User: The target is salicylate hydroxylase from Bacillus subtilis.

Target sequence: MFLGIKEQHQAIEDAIALAEELQKHADHETALLAYYKRRAPRALKVQNLSSEIVRRRLKGEPGAEELIGECYAVLREGY

Starting minibinder sequence: QSIASFLRALRATLDRQRERTDQFSDSLSDEEQEMVRHLNRRQDRADPLLAPVIERYDREERAARRAAQ

Co-folded model of the target and the binder:
């Protein structure tokens, strides 16, 4: 269930960021660059956490639940 | 490959994901349910932001197509 929630949150953040930047900038190339600069660090952080969560679960290693909580905290930081 | 077409596909994806999450709502933990409420509030804010941008790029793309004829 975590992966579905994370995926949905990423899509919503993309939609909000893209809509906002397209409204701010008449030139869509400028808007897309601003969107990328805004979203890429957060998306990468969330993806790295998600990959480590999956890896630990597949290998039976501890700590996946703590990482899920960390990921939810990142997702809640706002947008 | 138009911006309007991409934004419409994104909106449809958000709607499908919300429907999927609603199907599993009974099996969610309290923390997961709180996250879903957070997501739904954000999606409700995203829809009115997307609509005028989609309409603008639809209009501009049709105008560009007519100018190219």
């Amino acid at each position: 269930m975590f992966l579905g929630i994370k995926e949905q949150h990423q899509a919503i953040e993309d939609a909000i960021a893209l809509a906002e930047e397209l409204q701010k900038h008449a030139d869509h190339e400028t808007a897309l660059l601003a969107y990328y600069k805004r979203r890429a660090p957060r998306a990468l952080k969330v993806q790295n956490l998600s990959s480590e969560i999956v890896r630990r679960r597949l290998k039976g290693e501890p700590g996946a639940e703590e990482l899920i909580g960390e990921c939810y905290a990142v997702l809640r930081e706002g947008y | 490959q138009s911006i309007a077409s991409f934004l419409r596909a994104l909106r449809a994806t958000l709607d499908r994901q919300r429907e999927r999450t609603d199907q599993f709502s009974d099996s969610l933990s309290d923390e997961e349910q709180e996250m879903v409420r957070h997501l739904n509030r954000r999606q409700d804010r995203a829809d009115p932001l997307l609509a005028p941008v989609i309409e603008r790029y639809d209009r501009e793309e049709r105008a560009a197509r007519r100018a190219a004829q």

Reply: All structures and binding changes here are computed from modelled interfaces, and none is measured.

User: What does Leu14→Gln + Leu39→Phe do to the starting binder?

Reply: Predicted binding is much weaker, and no reliable bound arrangement emerges. Binder Leu14 originally packs against target Ala11 and Ile12, and Leu39 against target Ile5, Gln8, His9 and Ile12. Glutamine may be too polar for the first site, or phenylalanine too bulky for the second. The starting design remains the reference, the design each candidate is built on and compared with.

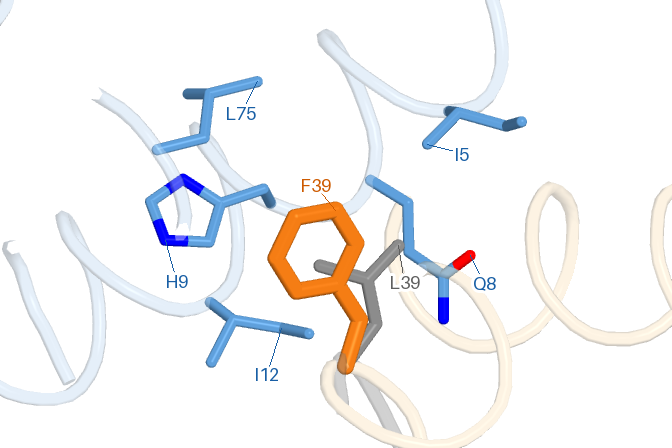
Leu39→Phe near target Ile5, Gln8, His9, Ile12 and Leu75, with the old side chain gray, the new one orange and target residues blue. Each close-up shows one of several predicted models, with close polar atoms joined by dashes; only those that persist from model to model count as bonds in the text.

User: What about Arg20→Glu + Arg45→Lys?

Reply: The pair is computed to be favorable and becomes the reference. Binder position 20 gives up its salt bridge with target Glu7, and position 45 has no steady contact before or after. Elsewhere, binder His38 gains a hydrogen bond to target His9 and Leu49 packs on target Ile16, while binder Arg42 loses its salt bridge with target Glu13. These shifts do not clearly explain the gain.

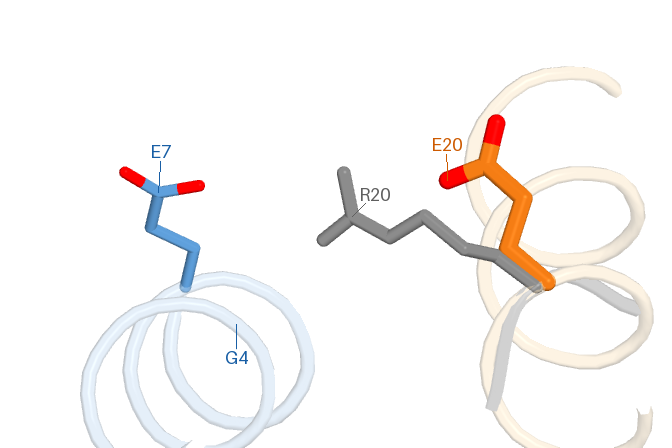
Arg20→Glu beside target Gly4 and Glu7.

User: How does Gln17→Leu + Arg18→Leu fare?

Reply: This candidate is expected to be a much weaker binder, so the reference stays. Binder Leu17 packs on target Gln8 as the glutamine did, adding a backbone hydrogen bond, while position 18 loses its marginal contact with that residue. The recently gained His38 hydrogen bond and Leu49 packing disappear. These polar surroundings may suit leucines poorly, though the contacts hardly account for so large a drop.

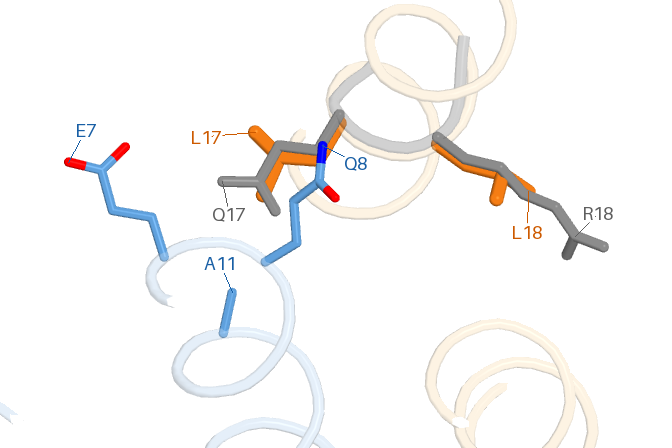
Gln17→Leu + Arg18→Leu with target Glu7, Gln8 and Ala11.

User: And Glu31→Asn + His38→Leu?

Reply: Predicted binding is stronger, and both substitutions are carried forward. Binder Asn31 keeps the packing on target Tyr72 and adds a hydrogen bond to target Arg76. Leu38 trades histidine's hydrogen bond to target His9 for packing on His9 and Arg76, and binder Arg42 regains its salt bridge. Leucine plausibly covers the ring and the arginine's hydrocarbon stem well, but either substitution could be responsible.

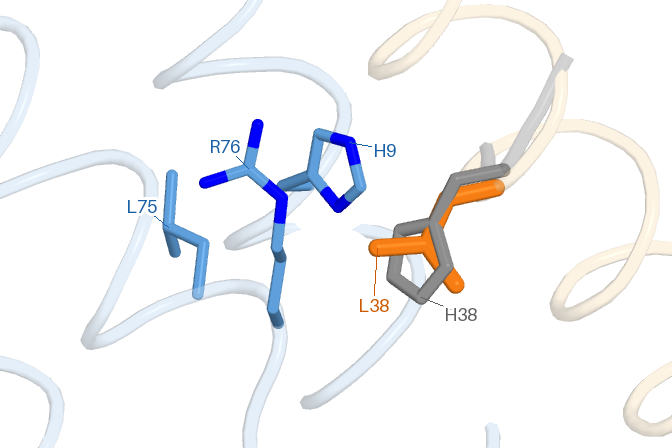
His38→Leu among target His9, Leu75 and Arg76.

User: What happens with Arg18→Ser + Leu38→Ala?

Reply: It is computed to be strongly unfavorable, and the reference is kept. Binder position 18 only grazes target Gln8 either way. Ala38 scarcely reaches target His9 and no longer packs on target Arg76. Losing that cover is a plausible cause, although removing binder Arg18 may also matter.

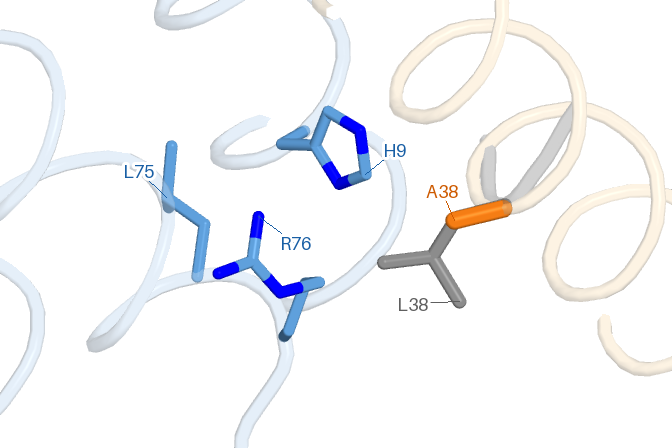
Leu38→Ala with target His9, Leu75 and Arg76.

User: What comes of Glu32→Gln + Lys45→Arg?

Reply: Predicted binding is about the same, so neither is adopted. Binder Gln32 packs on target Met1 and Ile5 just as glutamate does. Arg45 keeps the contact lysine now makes with target Ile16, adding a salt bridge to target Glu20 and a hydrogen bond to the target's Tyr79 backbone. Such polar contacts may only repay the cost of displacing water.

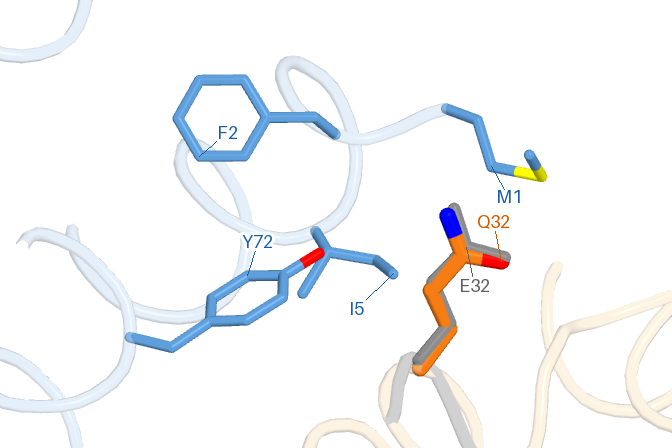
Glu32→Gln near target Met1, Phe2, Ile5 and Tyr72.

User: How about Gln43→Trp + Leu50→Lys?

Reply: The result is expected to be a far weaker binder and is set aside. Binder Trp43 packs on target Ile12, as glutamine did, but Lys50 loses leucine's packing on target Ala19. Binder residues 48 and 49 now meet Ala19 instead, suggesting that the helix shifts. A charge facing this nonpolar patch, the bulky tryptophan, or both could be the cause.

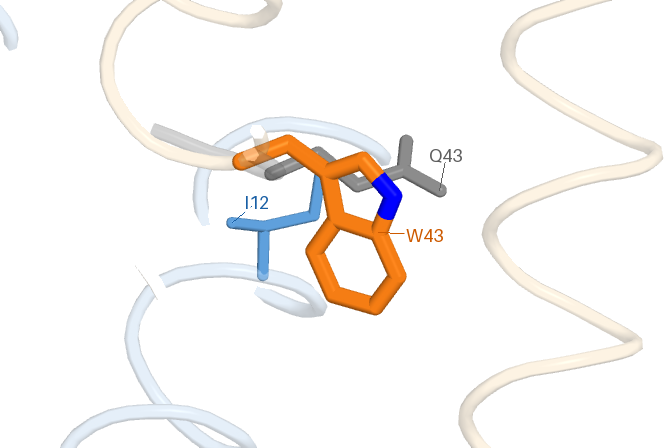
Gln43→Trp beside target Ile12.

User: What does Leu39→Ala do by itself?

Reply: It is computed to be favorable, giving a new reference. Binder Ala39 still packs on target Gln8 and His9 but no longer reaches Ile12. Binder Asn40 gains a hydrogen bond to target Gln8, and Phe6 packs on target Leu18. Binder Arg42 loses its salt bridge and bonds to the target's Tyr79 backbone. A smaller side chain probably lets the helix settle better, which would also fit the earlier phenylalanine result.

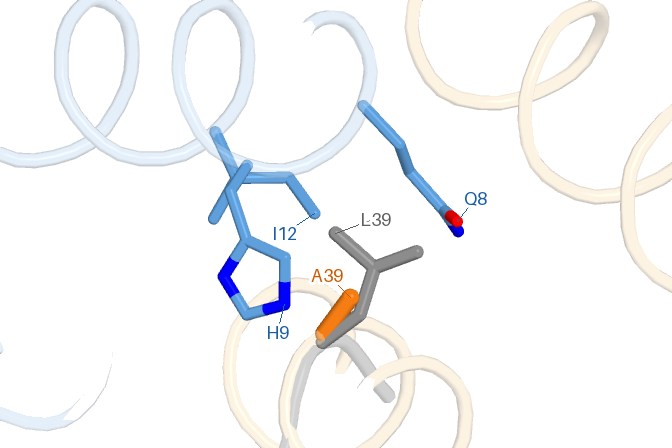
Leu39→Ala with target Gln8, His9 and Ile12.

User: And Arg42→Lys + Val53→Ala?

Reply: There is little change in predicted binding, and the reference holds. Binder Arg42 hydrogen-bonds to the backbone of target Leu75, Arg76 and Tyr79. Lysine keeps only the Leu75 bond among these, but engages target His9 and Ile12 and forms a salt bridge with target Glu13. Ala53 gives up valine's packing on target Leu22 and Gln23, at no evident net cost.

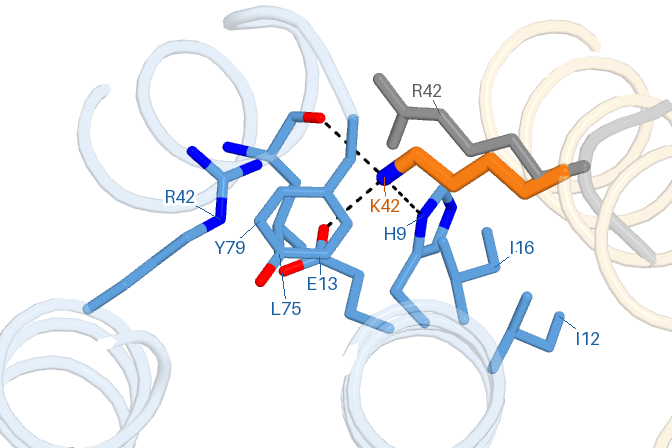
Arg42→Lys amid target His9, Ile12, Glu13, Ile16, Arg42, Leu75 and Tyr79.

User: What about Arg42→Lys alone?

Reply: It is computed to be neutral and is not kept. The lysine again exchanges backbone bonds for contacts with target His9, Ile12 and Glu13, and both side chains lie near the like charge of the target's own Arg42. The alternatives appear equivalent, which also suggests that trimming binder Val53 costs little.

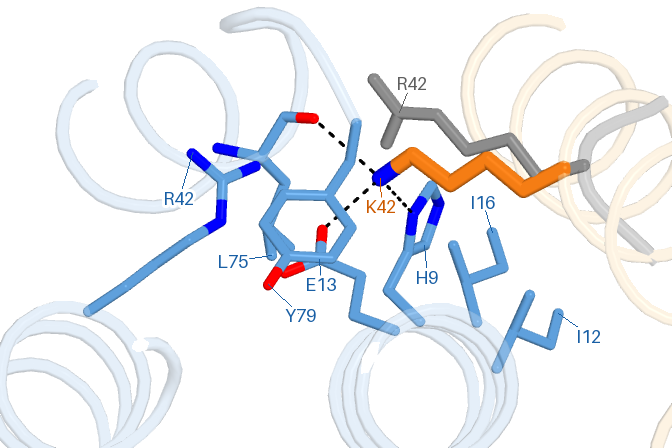
Arg42→Lys with target His9, Ile12, Glu13, Ile16, Arg42, Leu75 and Tyr79.

User: How does Leu14→Phe + Arg18→His turn out?

Reply: Predicted binding is weaker, leaving the reference in place. Binder Phe14 packs on target Ala11 and Ile12 like leucine, and His18, like arginine, just brushes target Gln8. Some packing appears elsewhere, but hydrogen bonds from binder Thr21 to target Gln8 and binder Asn31 to target Arg76 are lost. The ring may nudge the binder out of position. However, every candidate replacing Arg18 has also lost ground, so the cause is uncertain.

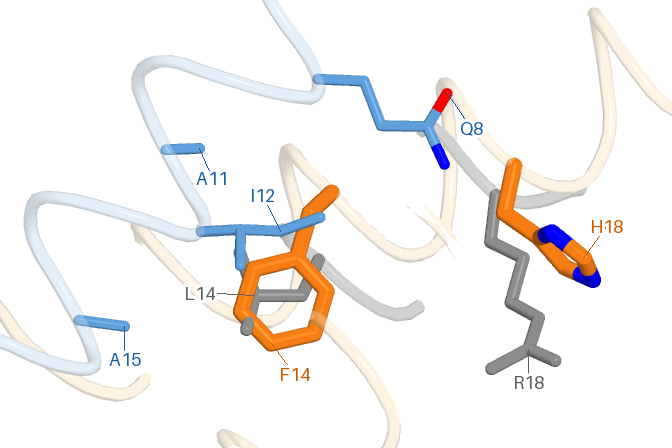
Leu14→Phe + Arg18→His against target Gln8, Ala11, Ile12 and Ala15.

User: What is the effect of Ser5→Arg + Arg42→Lys?

Reply: This is expected to be a comparable binder, so the reference stands. Binder position 5 makes no lasting target contact as serine or arginine, and Lys42 repeats its exchange of partners. The added charge seems to lie away from the interface.

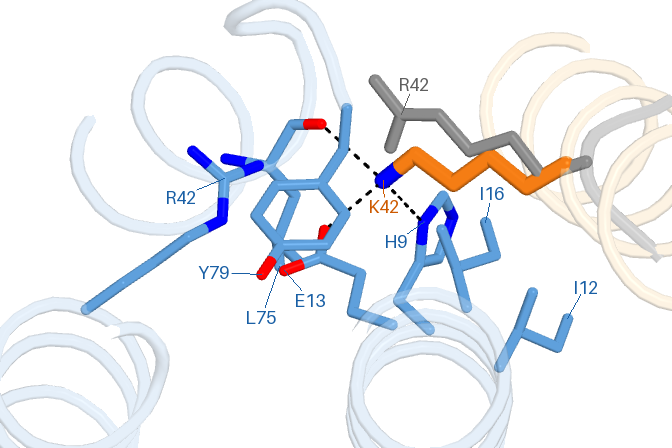
Arg42→Lys near target His9, Ile12, Glu13, Ile16, Arg42, Leu75 and Tyr79.

User: And Gln1→Pro + Glu32→Asp?

Reply: The pair is computed to be about neutral and is not carried forward. Binder position 1 stays clear of the target. Asp32 retains the packing on target Ile5 and adds a hydrogen bond to target Tyr72, apparently without net benefit.

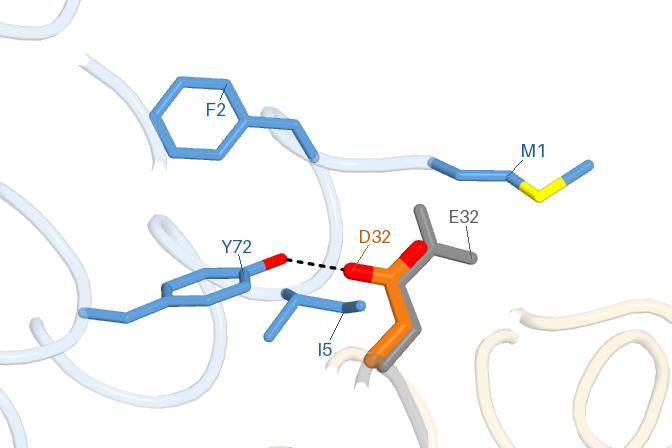
Glu32→Asp with target Met1, Phe2, Ile5 and Tyr72.

User: What does Glu32→Ala + Leu38→Met give?

Reply: Predicted binding is essentially unchanged, and so is the reference. Binder Ala32 packs on target Tyr72 rather than Ile5, which binder Thr21 and Leu28 now touch. Met38 covers target His9 and Arg76 as leucine does, suggesting that a similarly sized nonpolar chain can serve there.

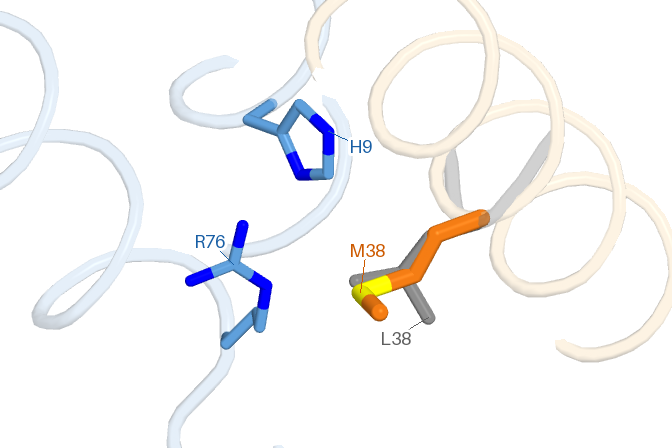
Leu38→Met against target His9 and Arg76.

User: How about Thr13→Val + Arg42→Lys?

Reply: It is expected to bind about as well as the reference, which is retained. Binder Thr13 has only a faint contact with target Ala11, and valine has no steady one. Lys42 again pairs with target Glu13. Position 13 seems to contribute little.

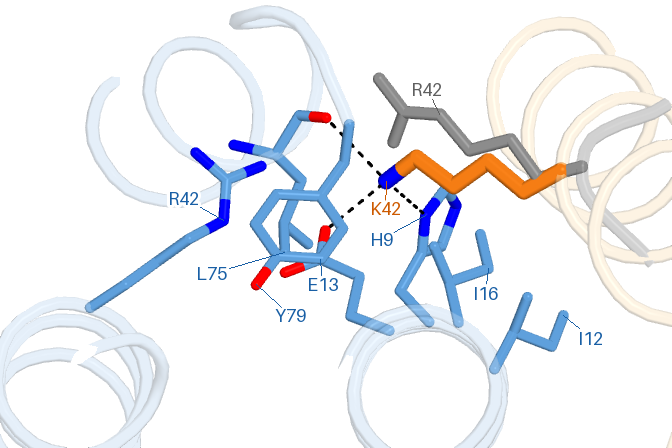
Arg42→Lys surrounded by target His9, Ile12, Glu13, Ile16, Arg42, Leu75 and Tyr79.

User: What happens with Thr21→Ser?

Reply: The substitution is computed to make little difference and is not adopted. Binder Thr21 hydrogen-bonds to target Gln8, whereas serine hardly reaches it. That bond therefore looks dispensable, and its loss alone is unlikely to explain the Phe14 candidate's result.

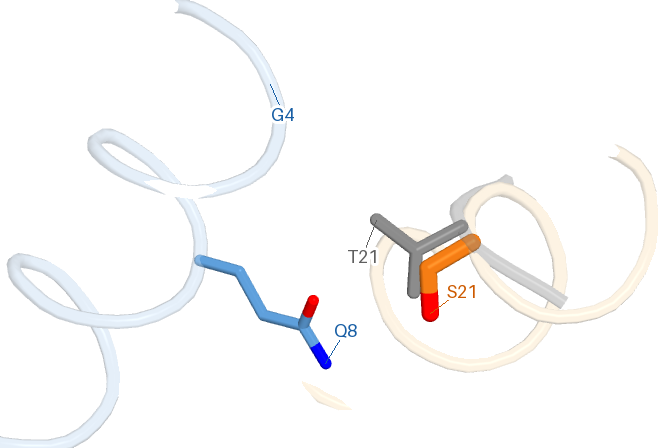
Thr21→Ser beside target Gly4 and Gln8.

User: And Glu32→Arg + Leu38→Tyr?

Reply: Predicted binding is far weaker, with no dependable placement on the target, so the reference stays. In it, binder Glu32 packs on target Ile5, and Leu38 on target His9 and Arg76. Position 32 has tolerated glutamine, aspartate and alanine, but arginine is longer and positive, and tyrosine may crowd position 38. Without a trustworthy structure, either explanation is tentative.

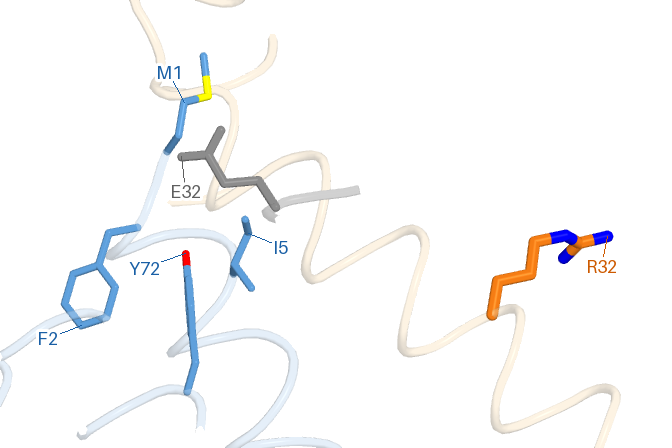
Glu32→Arg, laid onto the earlier design's pose, with target Met1, Phe2, Ile5 and Tyr72.

User: Which design is best overall?

Reply: The reference carrying Arg20→Glu + Glu31→Asn + His38→Leu + Leu39→Ala + Arg45→Lys. It is expected to be a much stronger binder than the start, and its interface is predicted with confidence.

Final sequence: QSIASFLRALRATLDRQREETDQFSDSLSDNEQEMVRLANRRQDKADPLLAPVIERYDREERAARRAAQ

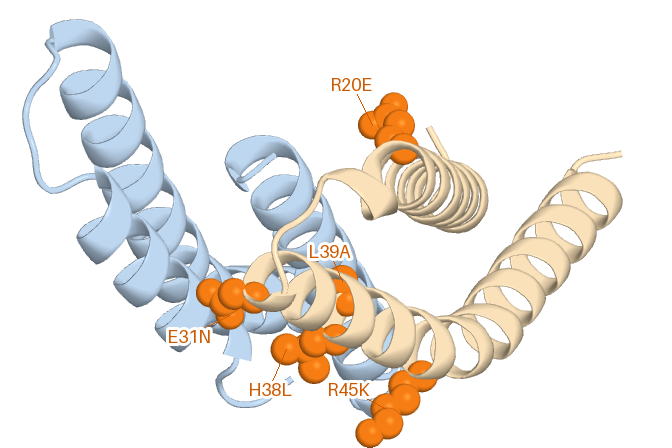
The whole final complex, with the target pale blue, the binder pale orange and side chains that differ from the start as orange spheres.

User: What does this target want from a binder?

Reply: The predictions favor two helices with nonpolar side chains laid along the target. On the binder's first helix, Phe6, Leu7, Leu10 and Leu14 cover target Ala11, Ile12, Ala15, Leu18 and Leu22. On the second, Met35 packs on target His9, Tyr72, Leu75 and Arg76, Leu50 on target Ala19, and Tyr57 on target Leu22 and His28. Most of these binder positions are not varied here.

The clearest preference is for alanine over leucine at binder position 39. Position 38 appears to suit leucine or methionine, and position 42 takes arginine or lysine. Binder Gln17, Asn31 and Asn40 supply polar side chains facing target Gln8 and Arg76, though extra hydrogen bonds do not reliably improve predicted binding.

The predictions disfavor candidates with glutamine or phenylalanine at binder position 14, leucine at 17, a replacement for Arg18, arginine at 32, alanine or tyrosine at 38, phenylalanine at 39, tryptophan at 43 or lysine at 50. Each of these cautions comes from paired substitutions, so the individual costs remain uncertain.